Side-chain edits in an antibody Fv against Nitrosococcus oceani PyrR

The target, bifunctional protein PyrR: MNIPQPVSLNIDALFRNLATGLNQRMAEQERNKPAMIGIHTGGVWVAERLLNQLDNLVSDPLGVLNIAYYRDDFTRIGMHPQVQPSQLPFSVADRHIILVDDVLYTGRTVRAALNEIFDYGRPASVTLAALVERAGRELPIQADVVGHHLDLAPNEQVKLTGPDPLQFSIQYIDPTE

The starting Fv: VH: QVQLQESGPGLVKPSETLSLTCTVSGFSISGYSVHWVRQAPGKGLEWLGVINGSGSTYYNTPFTSRLTISVDTSKNQFSLKLSSVTAADTAVYYCARQLVFPLDHWGQGTLVTVSS VL: EIVLTQSPDFQSVTPKEKVTITCRASQSFSFWLHWYQQKPDQSPKLLIKHVSELVSGIPSRFSGSGSGTDFTLTINSLEAEDAATYYCQQGLSYPWTFGQGTKLEIK

In silico complex, binder last:
């Protein structure tokens, strides 16, 4: 049986890496007053912590994307549970967007998030930030800024729990499911 | 366990500066925003302002000329200074942590009375 | 600035009755509306977040609903310990604002 195990990661150091990389990238590209969007659920937790470490407090609240209909686990359980809609409290059009996820794996979640963002409008840019990334990419999608590369075996998955404390755990995938 | 505790003088003379400290534990303040809210006796809640872990602030409009909110991450402390106080500034002052939008933990509050 | 107007300002209620408190916003929004409970001589306590999400540890007799400009806090079977002042709060835009409060007392 798969038993989640804590991963020994210094979360504060990962956030410092991510915030430093984002601040540098935004300044170098002259992307002023960006808006931030977190992918529900773990991406929202990461995005809030990250926003609190940026150099300027933005008056726009953090946007929330809920893309649960695009995840495979809903198709396995049949009838979808009630899913809250995405909440973007700002115009996407011509904005510089920072899209945040907790774990970048296959890229499928990010692709769905990008589709939804562009349904709201055409942003001036989208910068992808992930707290961790792992191998197993299935799409031509790469994060612009990453907190840490986590080496996992193919039968391992990582899950972020939170919102406080934030902690990663490893879960082993049973191939007969 | 997340805790916030306000402290400071309970009595401040008119025209002087009110100074309060919010000491926190159970979370890394660099990753969170803290808000200040006050409540005059028998009245409702009034939002004063917010500071994030990098020191960026936003103040409620009536207070922009008098209010300073700051953070000292090495001491796990937030501070509030309100200058040129009058009797209208008599209130219980709260600090509160923001988590996933709302204010999820509040300090116990400290009463500040402005009187000669 | 978003103004929140609660109704009623005060209500004297009998235990086990259903209580409804409304919060009307000066502009339309959703999601960033939260409810707090404040018992006498205590700090406010987060009760409901994001319009309708009950906070862990809060009794299920509390519920929230609404959208646009009209939001509602409901207590389905009032208990004596629910005597308190209730505030709605918007976190959509700075400055953050609270409703003026609704005080519930037990008959």
């Amino acid at each position: 049986m798969n038993i989640p195990q804590p991963v020994s990661l210094n979360i504060d150091a990962l956030f410092r890496n991510l915030a430093t990389g984002l601040n540098q990238r935004m300044a170098e590209q002259e992307r002023n007053k960006p808006a931030m969007i977190g992918i529900h659920t773990g991406g929202v937790w990461v995005a809030e912590r990250l926003l609190n470490q940026l150099d300027n407090l933005v008056s726009d609240p953090l946007g929330v994307l809920n893309i649960a209909y695009y995840r495979d686990d809903f198709t396995r359980i049949g009838m979808h549970p009630q899913v809250q809609p995405s909440q973007l409290p700002f115009s996407v059009a011509d904005r510089h967007i920072i899209l945040v996820d907790d774990v970048l794996y296959t890229g499928r979640t990010v692709r769905a998030a990008l589709n939804e963002i562009f349904d709201y409008g055409r942003p001036a840019s989208v910068t992808l930030a992930a707290l961790v990334e792992r191998a197993g990419r299935e799409l031509p999608i790469q994060a612009d800024v990453v907190g840490h590369h986590l080496d996992l075996a193919p039968n391992e998955q990582v899950k972020l729990t939170g919102p406080d404390p934030l902690q990663f755990s490893i879960q082993y995938i049973d191939p007969t499911e | 366990q997340v805790q916030l505790q306000e402290s400071g003088p309970g009595l401040v003379k008119p025209s002087e500066t009110l100074s309060l400290t919010c000491t926190v534990s159970g979370f890394s303040i660099s990753g969170y925003s803290v808000h200040w809210v006050r409540q005059a006796p028998g009245k409702g809640l009034e939002w004063l302002g917010v500071i994030n872990g990098s020191g960026s602030t936003y103040y409620n409009t009536p207070f922009t000329s008098r209010l300073t909110i700051s953070v000292d991450t090495s001491k796990n402390q937030f501070s509030l200074k309100l200058s040129s106080v009058t009797a209208a500034d008599t209130a219980v002052y709260y600090c509160a942590r923001q988590l996933v939008f709302p204010l999820d933990h509040w300090g116990q509050g400290t009463l500040v009375t402005v009187s000669s | 600035e978003i103004v929140l107007t609660q109704s009623p300002d005060f209500q004297s209620v009998t235990p086990k009755e259903k209580v409804t408190i409304t919060c009307r916003a000066s502009q339309s929004f959703s999601f960033w509306l939260h409810w707090y409970q404040q018992k006498p001589d205590q700090s406010p306590k987060l009760l409901i977040k994001h319009v309708s999400e009950l906070v862990s540890g809060i009794p299920s007799r509390f519920s929230g609903s609404g959208s646009g400009t009209d939001f509602t806090l409901t207590i389905n079977s009032l208990e004596a310990e629910d005597a308190a002042t209730y505030y709605c709060q918007q976190g959509l835009s700075y400055p953050w604002t609270f409703g003026q409060g609704t005080k519930l007392e037990i008959k």

The site centred on a target helix carrying Glu48, Arg49 and Asn52, and the loop after it. The heavy chain covered these and reached Pro163 and Asp164, while the light chain lay against Gln87 and Pro89. Binder residues carry H: or L:, target residues have no prefix, and numbering runs sequentially along each chain. However plausible they look, all structures and binding effects here were computed, not measured.

The first mutant, H:Ser33Phe in CDR-H1, was predicted to bind more tightly than the starting design. Serine had hydrogen-bonded to Asn52. Phenylalanine held that residue through a backbone hydrogen bond and also packed against Leu51 and Asn52, so covering more of the helix probably helped. Nearby backbone bonds to Asn52 rearranged too. This became the baseline, the best design so far and the parent of subsequent mutants.

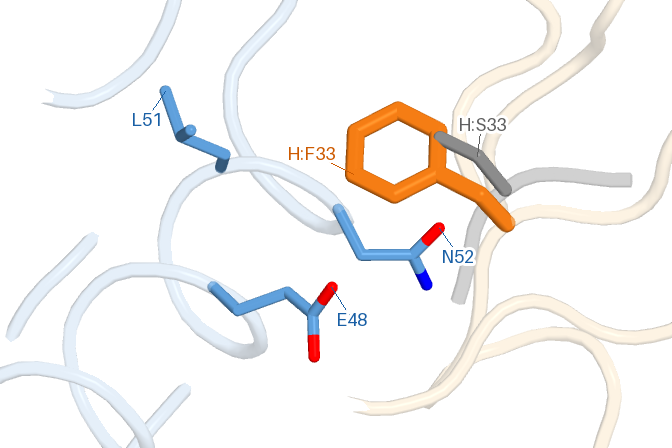
H:Ser33Phe beside Glu48, Leu51 and Asn52, with the old side chain gray, the new one orange and target residues blue. In every panel, a dashed line is a polar contact in that particular model; the text follows the consensus of the predictions, so the two can differ.

Introduced into CDR-L1, L:Phe31Leu compromised the predicted affinity and was set aside. The ring had rested on Val64 and Gln87, whereas leucine reached only Val64. In this background, the smaller side chain apparently left part of the patch uncovered.

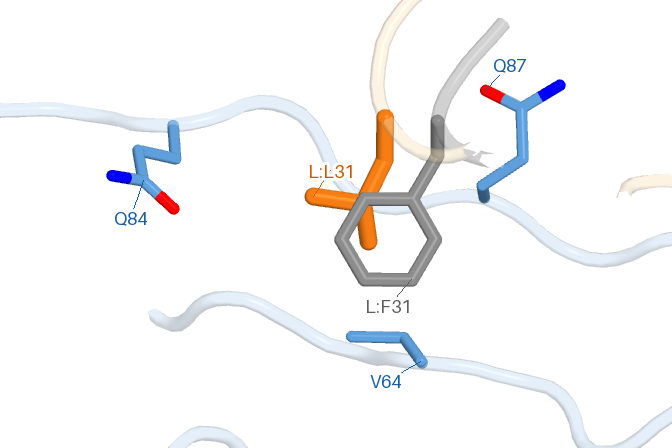
L:Phe31Leu with target Val64, Gln84 and Gln87.

For the L:Leu92Val mutant in CDR-L3, modelled affinity fell sharply, so leucine stayed. Both side chains touched Pro89, although the backbone bond from H:Phe33 to Asn52 disappeared elsewhere. The shorter, beta-branched valine may have altered how the Fv sat, but the contacts did not really explain so large a drop.

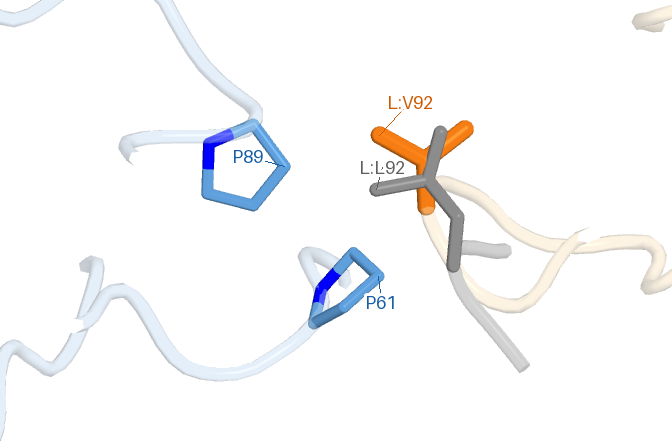
L:Leu92Val with target Pro61 and Pro89.

The combination of H:Gly31Ser, H:Phe33Gln and L:Phe31Gly was flagged as probably far looser than the baseline and was dropped. No reliable bound arrangement emerged. H:Gly31 had only brushed Arg49 and Asn52, but H:Phe33 had covered Leu51 and Asn52, and L:Phe31 had covered Val64 and Gln87. Removing both rings was a plausible cause, though no edit was isolated.

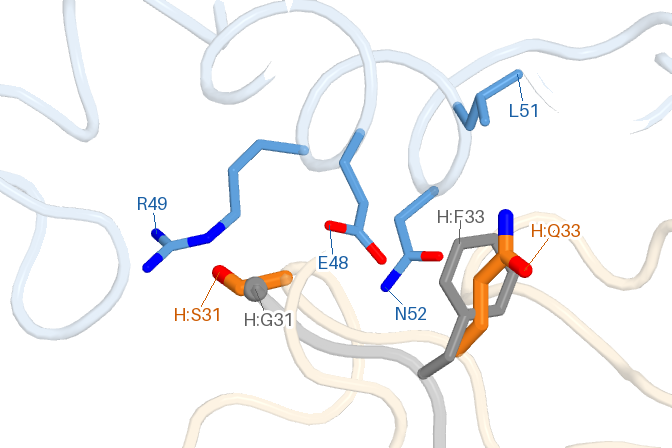
H:Phe33Gln and H:Gly31Ser with target Glu48, Arg49, Leu51 and Asn52.

Placed in CDR-L2, L:Val51Ile weakened predicted binding and was not kept. Valine had made no lasting contact, and isoleucine merely grazed Gln84. Around it, L:Phe31 traded Gln87 for Gln84, L:Ser30 gained a backbone bond to Gln87, and L:Trp32 reached Val64. Meanwhile H:Ile29 and H:Phe33 lost backbone bonds to Asn52, which may have outweighed those gains.

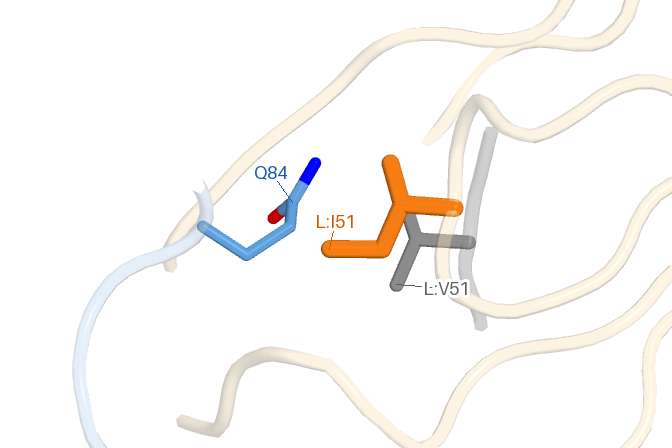
L:Val51Ile with target Gln84.

With H:Gly31Asn, H:Leu103Phe and L:Phe31Leu together, computed affinity rose, and all three entered the baseline. Where glycine had skimmed the helix, H:Asn31 hydrogen-bonded to Asp12 and Gln53 and leaned on Arg49. Neither residue at H:103, in CDR-H3, held a steady target contact. L:Leu31 kept Val64 and exchanged Gln87 for Gln84. Among other shifts, L:Ser30 bonded to Gln87 and L:Trp32 met Val64, while H:Phe101 left Val44 and Val64. Since L:Phe31Leu alone had been unfavorable, the new amide in polar surroundings was the most tempting explanation, but this mutant could not assign the credit.

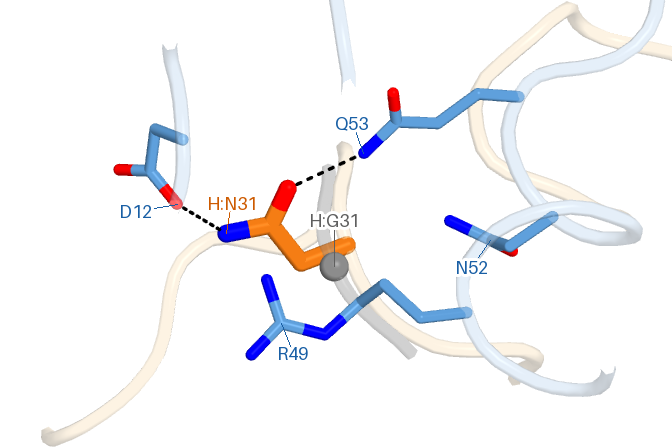
H:Gly31Asn with target Asp12, Arg49, Asn52 and Gln53.

L:Ser30Thr in CDR-L1 was predicted to be tighter than that baseline and was carried forward. Both residues made a backbone hydrogen bond to Gln87, but threonine replaced serine's side-chain bond with packing against the same glutamine. Its extra methyl group may have been worth more than a polar bond that had to compete with water.

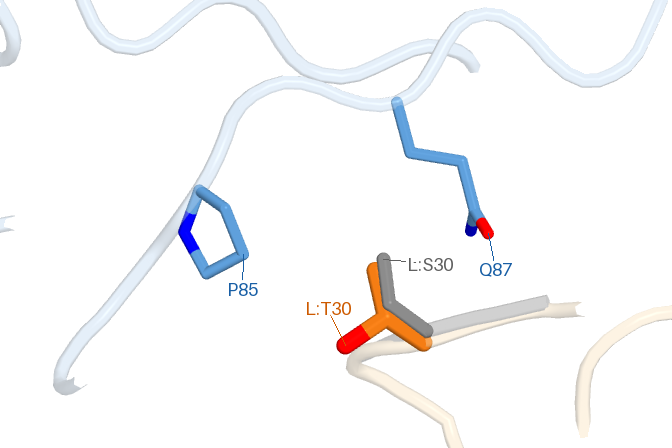
L:Ser30Thr with target Pro85 and Gln87.

Introduced together, H:Asn31Gln, H:Tyr32His and H:Val100Lys severely compromised expected affinity and were discarded. The mutant could not be placed on the target with confidence. In the current baseline, H:Asn31 bonded to Asp12, Arg49 and Asn52, and H:Tyr32 to Asp164, while H:Val100 in CDR-H3 sat against Trp45 and Pro163. A charge in that nonpolar spot could have been costly, as could changing the reach of the polar side chains.

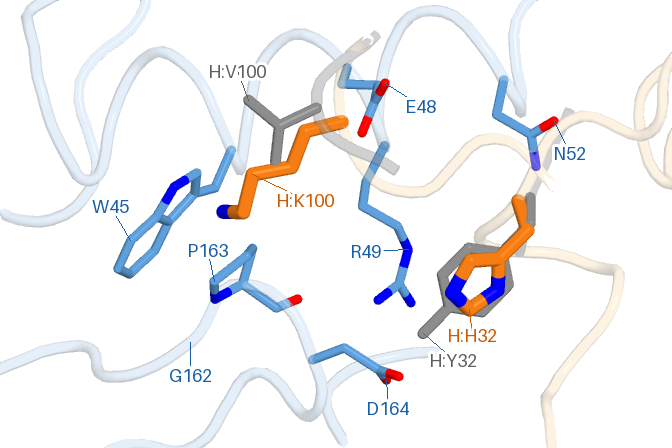
H:Val100Lys and H:Tyr32His overlaid on the baseline pose, near target Trp45, Glu48, Arg49, Pro163 and Asp164.

For H:Ser28Ile in CDR-H1, predicted affinity stayed about level, and the baseline kept serine. The serine had no stable contact, and isoleucine only just reached Asp12. A hydrophobic group at the rim presumably had little to gain beside a carboxylate.

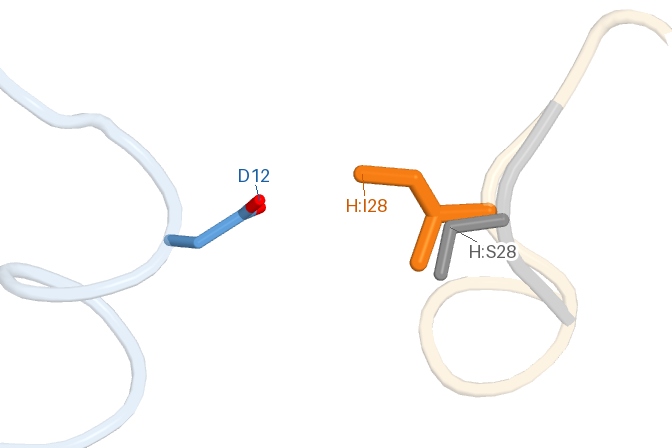
H:Ser28Ile with target Asp12.

A mutant carrying H:Asn52Trp, H:Gly53Leu and H:Val100Trp was modelled as much looser, gave no trustworthy complex and was rejected. In CDR-H2, H:Asn52 had bonded to the target backbone at Leu51, Asn52 and Leu54, and H:Gly53 had paired backbone to backbone with target Asn52. H:Val100 had supplied a backbone bond to Glu48 besides its packing. Such close approaches probably left little room for bulk, though any of the edits could have been responsible.

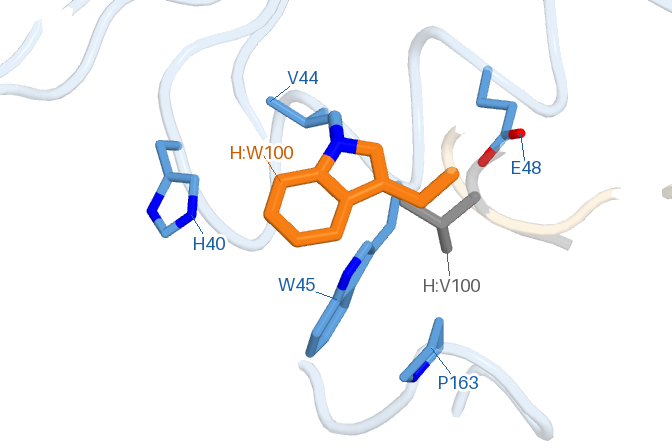
H:Val100Trp with target His40, Val44, Trp45, Glu48 and Pro163.

Made in CDR-H2, H:Ser54Ala roughly conserved the computed affinity and was not adopted. The hydroxyl's bond to the Leu54 backbone went, and alanine formed a backbone-to-backbone bond with target Asn52. Either the exchange was about even or the hydroxyl had contributed little.

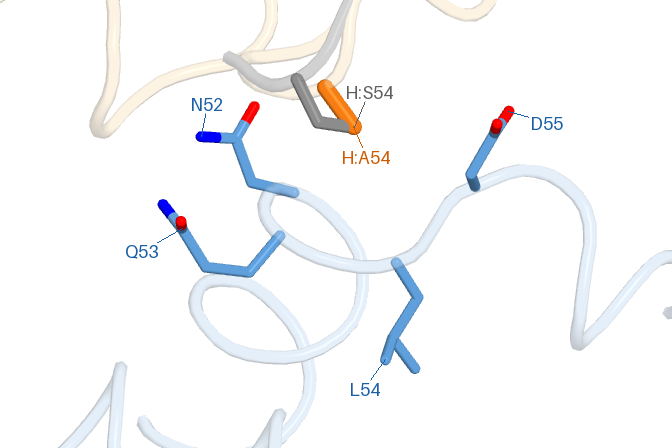
H:Ser54Ala with target Asn52, Gln53, Leu54 and Asp55.

For the mutant combining H:Asn31Asp, L:Thr30Val and L:Leu31Asn, predicted affinity fell steeply, and the baseline stood. H:Asp31 formed a salt bridge with Arg49 but lost asparagine's hydrogen bonds, including the one to Asp12, which a carboxylate might repel. L:Val30 left Gln87 for Pro85. L:Asn31 bonded to Gln84 but gave up leucine's packing on Val64, Gln84 and Pro85. Elsewhere, CDR-H3 lost packing on Trp45 and Glu48. The new contacts apparently could not repay the combined losses.

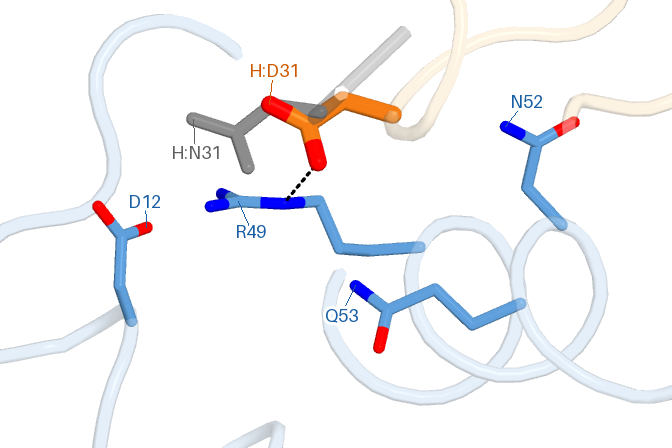
H:Asn31Asp with target Asp12, Arg49, Asn52 and Gln53.

H:Val34Gln in CDR-H1 was flagged as probably indistinguishable from the baseline, so valine remained. Neither residue engaged the target steadily. H:Ser54 gained a bond to the Gln53 backbone and L:Leu31 lost Gln84, shifts that seemed minor or offsetting.

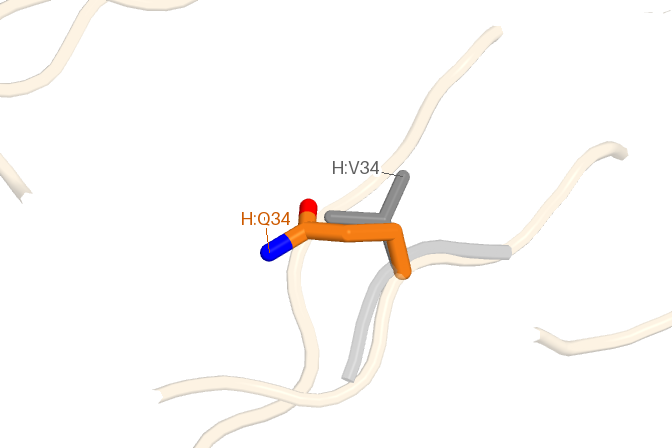
H:Val34Gln, with no target residue near enough to draw.

Built into the baseline, H:Ser30Thr, H:Phe101Tyr and L:Leu31Asp greatly reduced predicted affinity, left no dependable binding geometry and were not retained. H:Ser30 had made a backbone bond to Asn52, H:Phe101 had lain against Glu48 and Leu62, and L:Leu31 had covered Val64, Gln84 and Pro85. Burying a carboxylate near Val64 or a hydroxyl near Leu62 could have been unfavorable, but the edits were not tried separately.

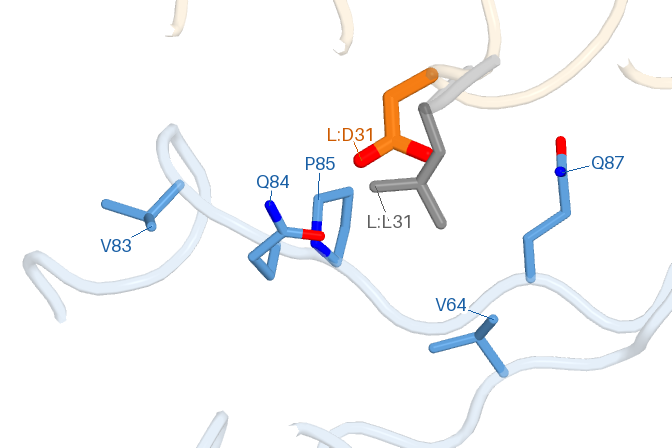
L:Leu31Asp overlaid on the baseline pose, near target Val64, Val83, Gln84, Pro85 and Gln87.

The best design overall was the baseline reached with L:Ser30Thr, which also carried H:Gly31Asn, H:Ser33Phe, H:Leu103Phe and L:Phe31Leu. It was predicted to bind far better than the start, with a confidently modelled interface.

Its sequence: VH: QVQLQESGPGLVKPSETLSLTCTVSGFSISNYFVHWVRQAPGKGLEWLGVINGSGSTYYNTPFTSRLTISVDTSKNQFSLKLSSVTAADTAVYYCARQLVFPFDHWGQGTLVTVSS VL: EIVLTQSPDFQSVTPKEKVTITCRASQSFTLWLHWYQQKPDQSPKLLIKHVSELVSGIPSRFSGSGSGTDFTLTINSLEAEDAATYYCQQGLSYPWTFGQGTKLEIK

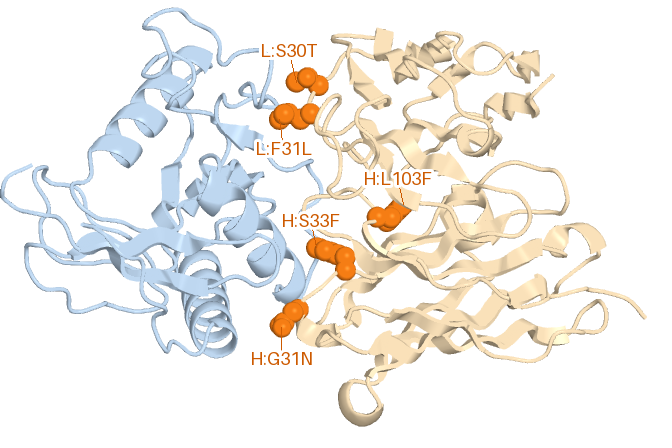
The whole final complex, with the target pale blue, the binder pale orange and side chains that differ from the start as orange spheres.

Against this target, the predictions favored an aromatic ring at H:33 over Leu51 and Asn52, and threonine at L:30 against Gln87, each supported by a single edit. They also preferred leucine to valine at L:92 beside Pro89, and valine to isoleucine at L:51. Evidence from combined edits, which was less direct, pointed to a neutral asparagine at H:31 between Asp12 and Arg49, a hydrophobic side chain at L:31 over Val64, and compact H:Asn52 and H:Gly53 against the target backbone. The best model also kept nonpolar H:Leu99, H:Val100 and H:Phe101 across Pro163, Trp45 and Leu62, with H:Tyr32 and H:Arg97 holding Asp164. The predictions disfavored combinations that put charged or polar groups on the nonpolar patches or crowded the close backbone contacts, and they showed no clear gain from the edits tried at H:28, H:34 and H:54.